Q: The target is the endoribonuclease YbeY from Collinsella, with this sequence: MDVLISNEDELVVPISNEEIAAVVEEVLRADGVTRACRVSVSIVDADEIRGLNAAWRDIDTPTDVLSFECDDIDDDMIPADEPVELGDVILCPAVIEQQAPQFDTTFEEEFRLMLVHGACHLLGFDHIDPEEARAMEARELEILQELARKRGDDPNRVTIGPTTSHQEDASFC

The starting minibinder is: QLEFPRAVQKLMRRALAEFLASGGKPLAPSPANEVKVYDSRDPGLQEWGVQVEREDDGRYRFTIVKLRER

Backbone model:
């Protein structure tokens, strides 16, 4: 497992590079991944992630996380002695910090969640429909609870507030 | 300076290798050589491929092509 972390502008992040790598490793472990993989995690400011969002999704706004999925983990064409390059998770800590109060999370909690969320996308999880969203959120909660347990924290205190927008949450009105 | 995400860089390197292995025939995008881009809460998915061709001066032109939007 190879997690490449970039923070060239030395932006403030609420967890260490060692913890970032451990979070990504837990996402892969929870999905049963046993082969060698490579994941790139990049920490960028709001202007940079806005530029990526505009260029690659035609949406000219900053966002919290972008995931660029490359190789499929199940691709039989990749030689067994080569790592699977899953892709990139691009995180903007400024956006993550700003949005955390809206979800009753701390900066640290929201950052871990966005990192888990982005890494799950690299494994092919999606939230286009409510069943996929529920499955992805359940997996995210499971991962975050295990990470809390490993830190010696109470896994029952872990929450995933409304971290994905789906039709069930929007139907109250 | 914005660099291409590593997934895109790998896509371009793989496409160049296929182009050269074919004896320099233009490479069209295929499902096997895609990058998928996701956001946290927006359900939109954008897929990208790459075309490769050789220019008259011996350089390579890479064209990043929008594939499917869902």
């Amino acid at each position: 497992m190879d997690v490449l972390i970039s923070n060239e502008d030395e932006l403030v992040v609420p967890i260490s590079n060692e913890e970032i790598a451990a979070v990504v490793e837990e996402v892969l472990r929870a999905d049963g991944v046993t082969r060698a993989c490579r994941v790139s995690v990049s920490i960028v400011d709001a202007d940079e992630i806005r530029g990526l969002n505009a260029a690659w999704r035609d949406i000219d706004t900053p966002t919290d996380v972008l995931s660029f999925e490359c190789d499929d983990i199940d691709d039989d064409m990749i030689p067994a002695d080569e790592p699977v390059e899953l892709g990139d998770v691009i995180l903007c800590p400024a956006v993550i910090e700003q949005q955390a109060p809206q979800f009753d999370t701390t900066f640290e909690e929201e950052f871990r969640l966005m990192l888990v969320h982005g890494a799950c996308h690299l494994l092919g999880f999606d939230h286009i429909d409510p069943e996929e969203a529920r499955a992805m959120e359940a997996r995210e909660l499971e991962i975050l609870q295990e990470l809390a347990r490993k830190r010696g924290d109470d896994p029952n205190r872990v929450t995933i507030g409304p971290t994905t927008s789906h039709q069930e949450d929007a139907s109250f009105c | 300076q914005l660099e291409f995400p590593r997934a895109v860089q790998k896509l371009m390197r793989r496409a160049l290798a296929e182009f050269l292995a074919s004896g320099g025939k233009p490479l069209a995008p295929s499902p096997a050589n895609e990058v998928k881009v996701y956001d946290s809460r927006d359900p939109g998915l954008q897929e990208w491929g790459v075309q490769v061709e050789r220019e008259d001066d011996g350089r390579y032109r890479f064209t990043i092509v929008k594939l499917r939007e869902r």

A: All structures and outcomes here are computed predictions, not experimental measurements.

Q: What does R41->Q do to the binder?

A: R41, in a loop, forms salt bridges with target D64 and E110 and rests against F103 and T163. The change is predicted to be harmful. The candidate has no reliable modelled placement, though neutral glutamine could not keep those salt bridges.

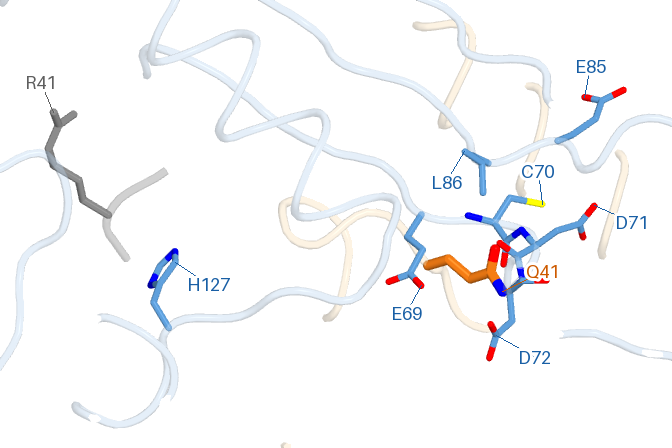
R41->Q overlaid on the parent's pose, with the old side chain gray, the new one orange and target residues, including E69, D71 and E85, blue. Each close-up shows one of several predicted models, with close polar atoms joined by dashes; a bond that most other predictions lack is treated as absent in the text.

Q: And P43->Y, in the same loop?

A: P43 only grazes target H127 and I128. Tyrosine is predicted to be harmful. Its position is uncertain, but the loop may depend on proline's rigidity.

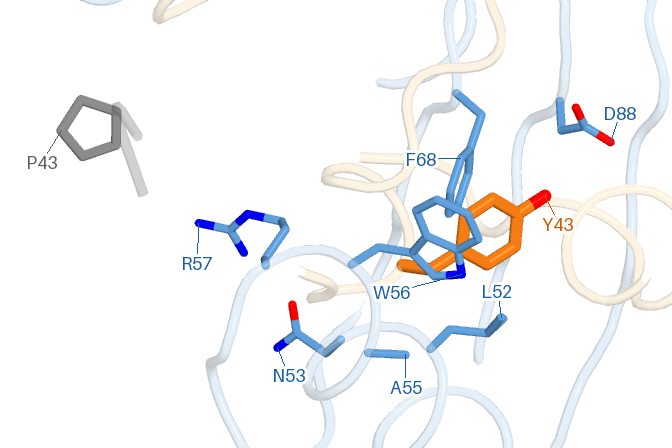
P43->Y overlaid on the parent's pose, with target W56, R57 and F68.

Q: How does D39->N fare?

A: D39, on the first strand, makes a salt bridge with target R57 and a hydrogen bond to T63, near the like-charged D64. This change is predicted to be harmful. No dependable pose emerges, but asparagine is similar in size, which suggests that the charge matters.

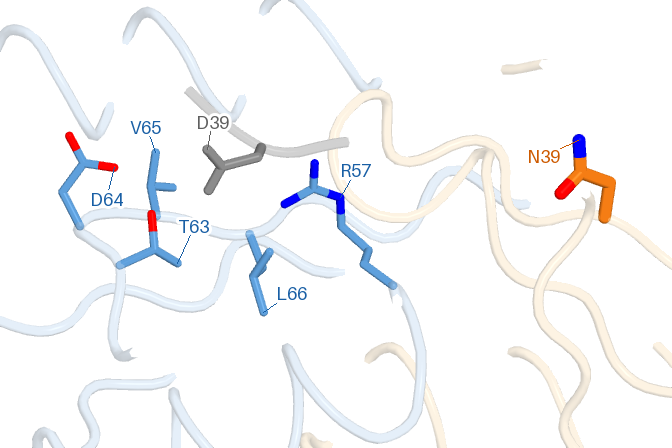
D39->N overlaid on the parent's pose, with target R57, T63 and D64.

Q: What about S40->K?

A: This loop serine hydrogen-bonds to target D64 and, through its backbone, to H117 and H127. Lysine is predicted to be harmful. The complex is left uncertain; a long side chain may not fit where the backbone approaches the target so closely.

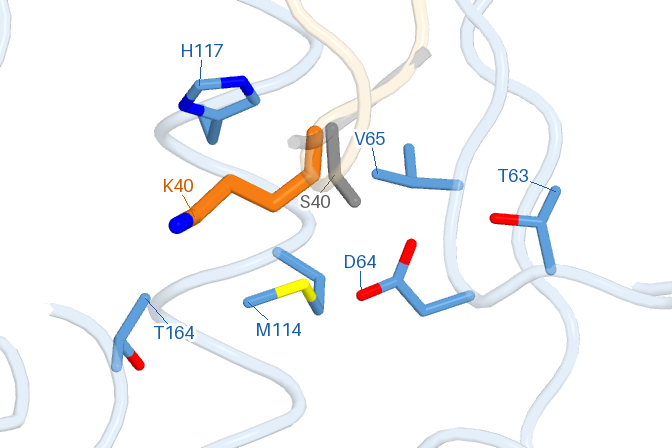
S40->K, with target D64, M114 and H117.

Q: What happens with A7->L?

A: A7, in the helix, lies against target F68 and C70, and its backbone hydrogen-bonds to D88. The change is predicted to be harmful. The binder cannot be placed with confidence, perhaps because leucine crowds a snug contact.

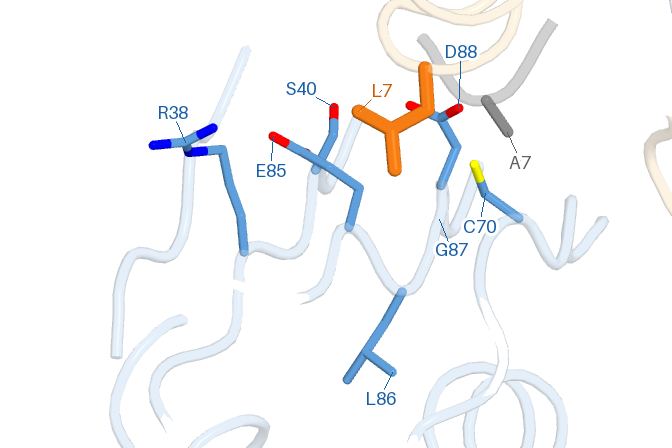
A7->L, with target C70, G87 and D88.

Q: And R41->P?

A: This replaces the arginine paired with target D64 and E110. Proline is predicted to be harmful. There is no trustworthy pose, but it removes the charge and may also distort the loop.

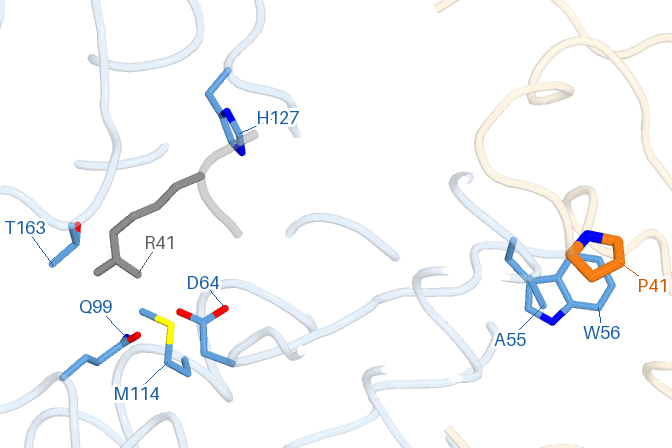
R41->P overlaid on the parent's pose, with target D64, Q99 and M114.

Q: What does K10->T do?

A: K10, in the helix, contacts target C70 and E85 and forms a salt bridge with D71. Threonine is predicted to be very helpful, and this candidate becomes the parent. T10 still touches target C70 and E85 but gives up the salt bridge. A compact side chain may sit more easily here, although the contacts do not explain so large a gain.

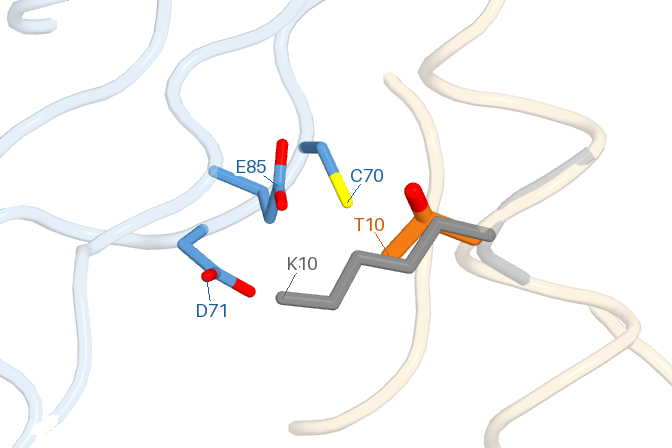
K10->T, with target C70, D71 and E85.

Q: How about K36->H on that parent?

A: K36, on the first strand, leans on target E69 and pairs with it backbone to backbone. The change is predicted to be very harmful. No clear binding arrangement results; the ring might disturb the strand pairing.

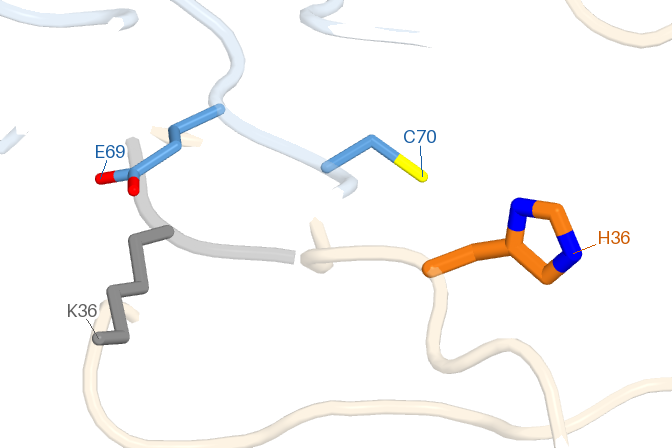
K36->H overlaid on the parent's pose, with target E69 and C70.

Q: And R41->Y?

A: In this parent, R41 hydrogen-bonds to target Q99. Tyrosine is predicted to be harmful. It meets target M114, H166 and Q167 and hydrogen-bonds to H166, while binder S40 gains backbone bonds to target H117 and H127. These additions leave the decline unexplained: extra contacts need not mean a better design.

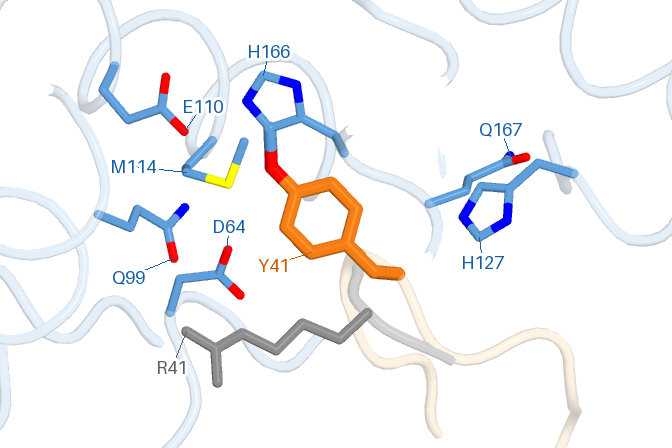
R41->Y, with target Q99, M114, H166 and Q167.

Q: What comes of P43->S?

A: Here P43 rests on target H127. The change is predicted to be harmful. Serine only brushes target D126, H127 and I128, and binder L2 loses contact with target E48. With both serine and tyrosine faring worse, proline's hold on the loop's shape probably matters.

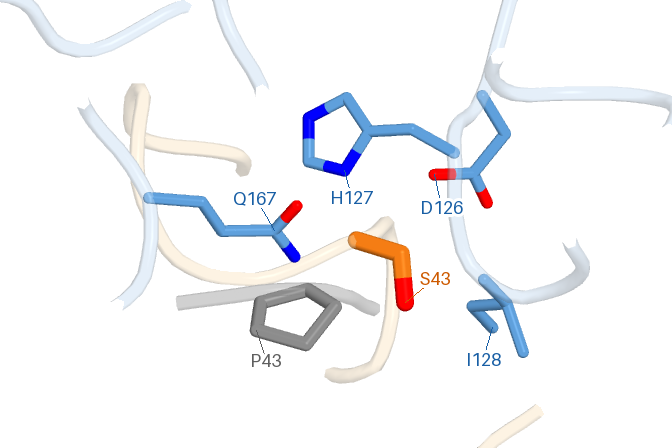
P43->S, with target D126, H127 and I128.

Q: What about D39->Y?

A: D39 has its salt bridge to target R57 and hydrogen bond to T63, and also touches L66. Tyrosine is predicted to be very harmful. It contacts and hydrogen-bonds to target R57, but the salt bridge and T63 bond disappear. Binder D42 also loses its bridge to target R57, and binder R41 its bond to target Q99. The bulky, neutral ring seems to unravel a polar network.

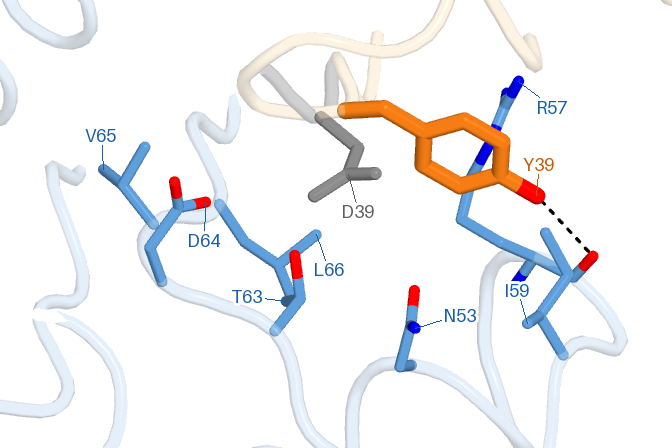
D39->Y, with target R57, T63 and L66.

Q: And E34->S?

A: E34, in the loop before the first strand, scarcely reaches target E69 and C70. The change is predicted to be helpful and joins T10 in the parent. Serine is just as peripheral, but binder G44 gains a backbone hydrogen bond to target D126, while binder L2 leaves target E48. Removing a negative charge near target E69 may ease repulsion.

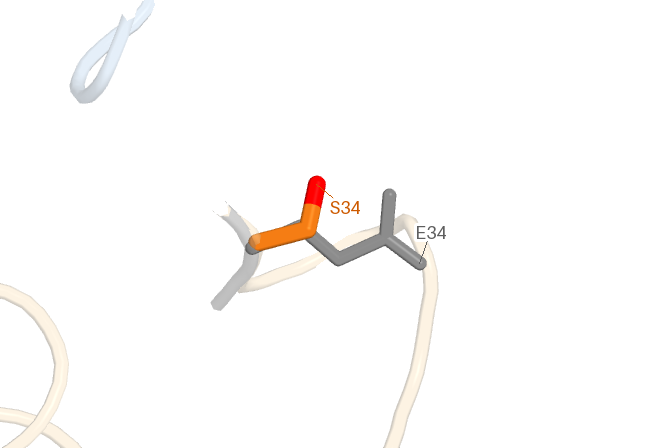
E34->S, with no target residue near enough to be drawn.

Q: How does F4->L fare?

A: F4, in the opening loop, sits against target W56. Leucine is predicted to be harmless, with no real gain, so the parent keeps F4. L4 only skims the tryptophan, suggesting that this particular contact contributes little.

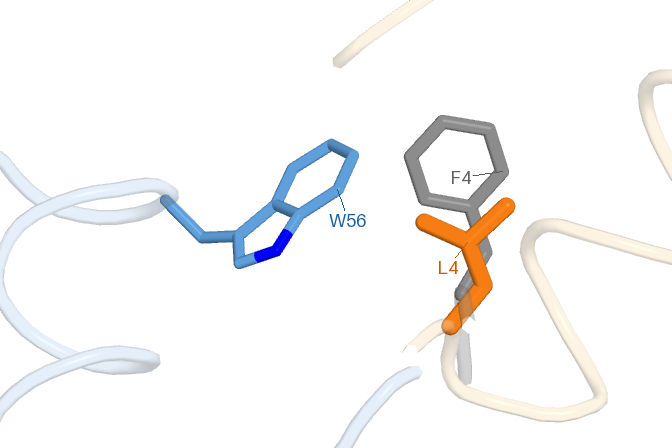
F4->L, with target W56.

Q: What does V35->Q do?

A: V35, on the first strand, nestles against target F68. Glutamine is predicted to be very harmful. The candidate finds no convincing pose, plausibly because a flexible, polar side chain suits neither the aromatic surface nor the strand as well as valine does.

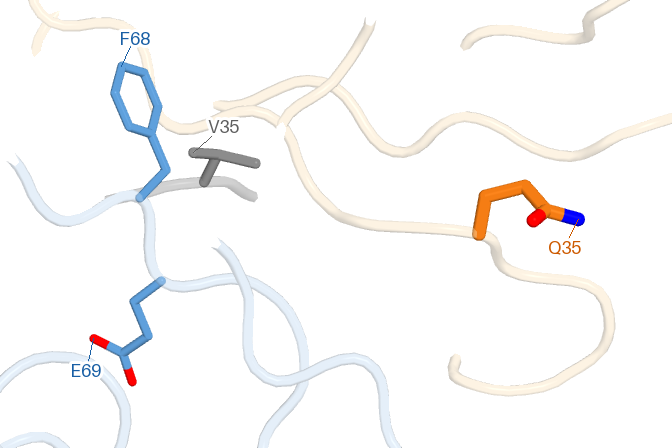
V35->Q overlaid on the parent's pose, with target F68 and E69.

Q: And D39->Y, now that the parent carries S34?

A: D39 still bonds to target R57 and T63. Again the change is predicted to be very harmful. Tyrosine makes no consistent contact, the binder shifts, and its R6 leaves target L4 and S40. Together with the asparagine result, this points to a need for a small acidic residue.

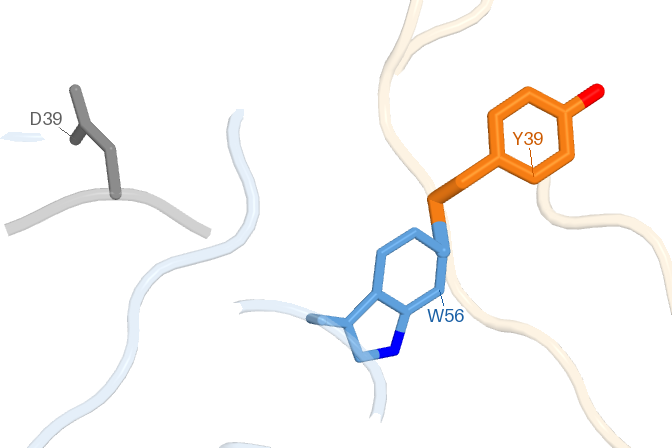
D39->Y with the parent overlaid on the new pose, showing target W56.

Q: What about R41->H?

A: In the current parent, R41 makes only glancing contact with target residues including T63, D64 and Q99. Histidine is predicted to be harmless but no better, so R41 stays. H41 hydrogen-bonds to target T63, D64 and the backbone of H166, while binder E69 comes near the like-charged target D58. Those bonds may let histidine stand in where other replacements, tested on different parents, do not.

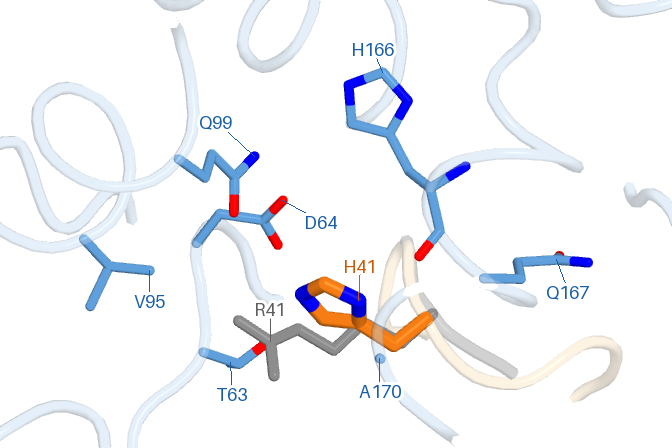
R41->H, with target T63, D64 and H166.

Q: And P5->N?

A: P5, just before the helix, lies on target F68. The change is predicted to be harmful. Asparagine hardly reaches target F68 and D88, and binder F4 loses contact with target W56. Proline likely supplies both a nonpolar surface and a firm backbone.

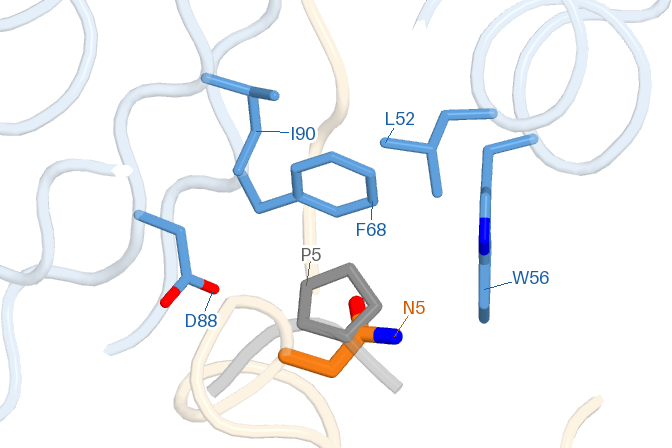
P5->N, with target W56, F68 and D88.

Q: What happens with I64->H?

A: I64, on the third strand, touches target W56. Histidine is predicted to be helpful and is kept. It retains that contact, while binder P5 gains contact with target D88 and binder Q46 hydrogen-bonds to the backbone of target R57. A flat, polar ring may fit beside the tryptophan better and let other residues settle.

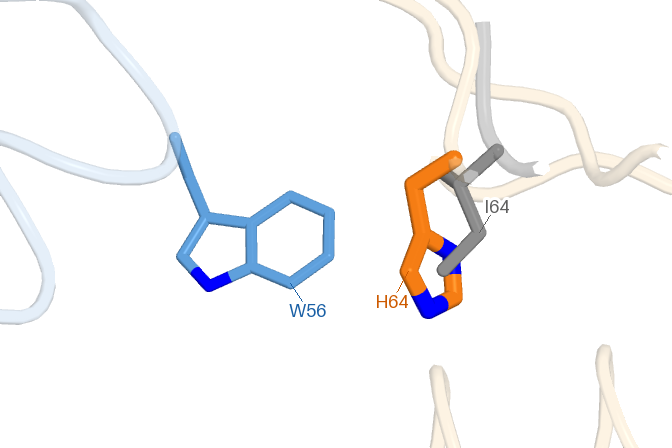
I64->H, with target W56.

Q: Which candidate is best overall?

A: The one combining K10->T, E34->S and I64->H, which is predicted to be far better than the start and has a confidently modelled interface: QLEFPRAVQTLMRRALAEFLASGGKPLAPSPANSVKVYDSRDPGLQEWGVQVEREDDGRYRFTHVKLRER

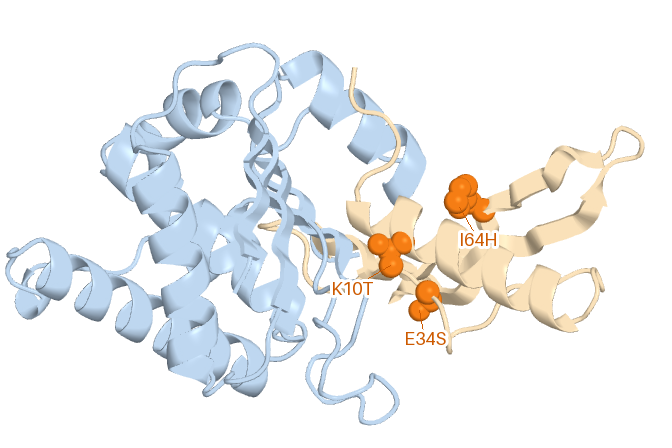
The final complex, with the target pale blue, the binder pale orange and the changed side chains as orange spheres.

Q: What does this target want from a binder?

A: The predictions favor a strand whose K36 and Y38 pair with the backbone of target E69 and S67, plus nonpolar cover for target W56 and F68. Binder P5, a small A7, V8, V35, V37 and W48 provide that cover, with histidine preferred to isoleucine at 64. The roles of V8, V37, Y38 and W48 rest on modelled contacts alone.

On the polar side, they favor aspartate at binder position 39 facing target R57 and T63, serine at 40 beside target D64, and proline at 43. Short, neutral, polar side chains suit binder positions 10 and 34, while 4 accepts phenylalanine or leucine and 41 arginine or histidine.

They disfavor bulk at binder positions 7 and 40, polar amides at 5 and 35, histidine at 36, losing the charge at 39, replacing the proline at 43, and glutamine, proline or tyrosine at 41.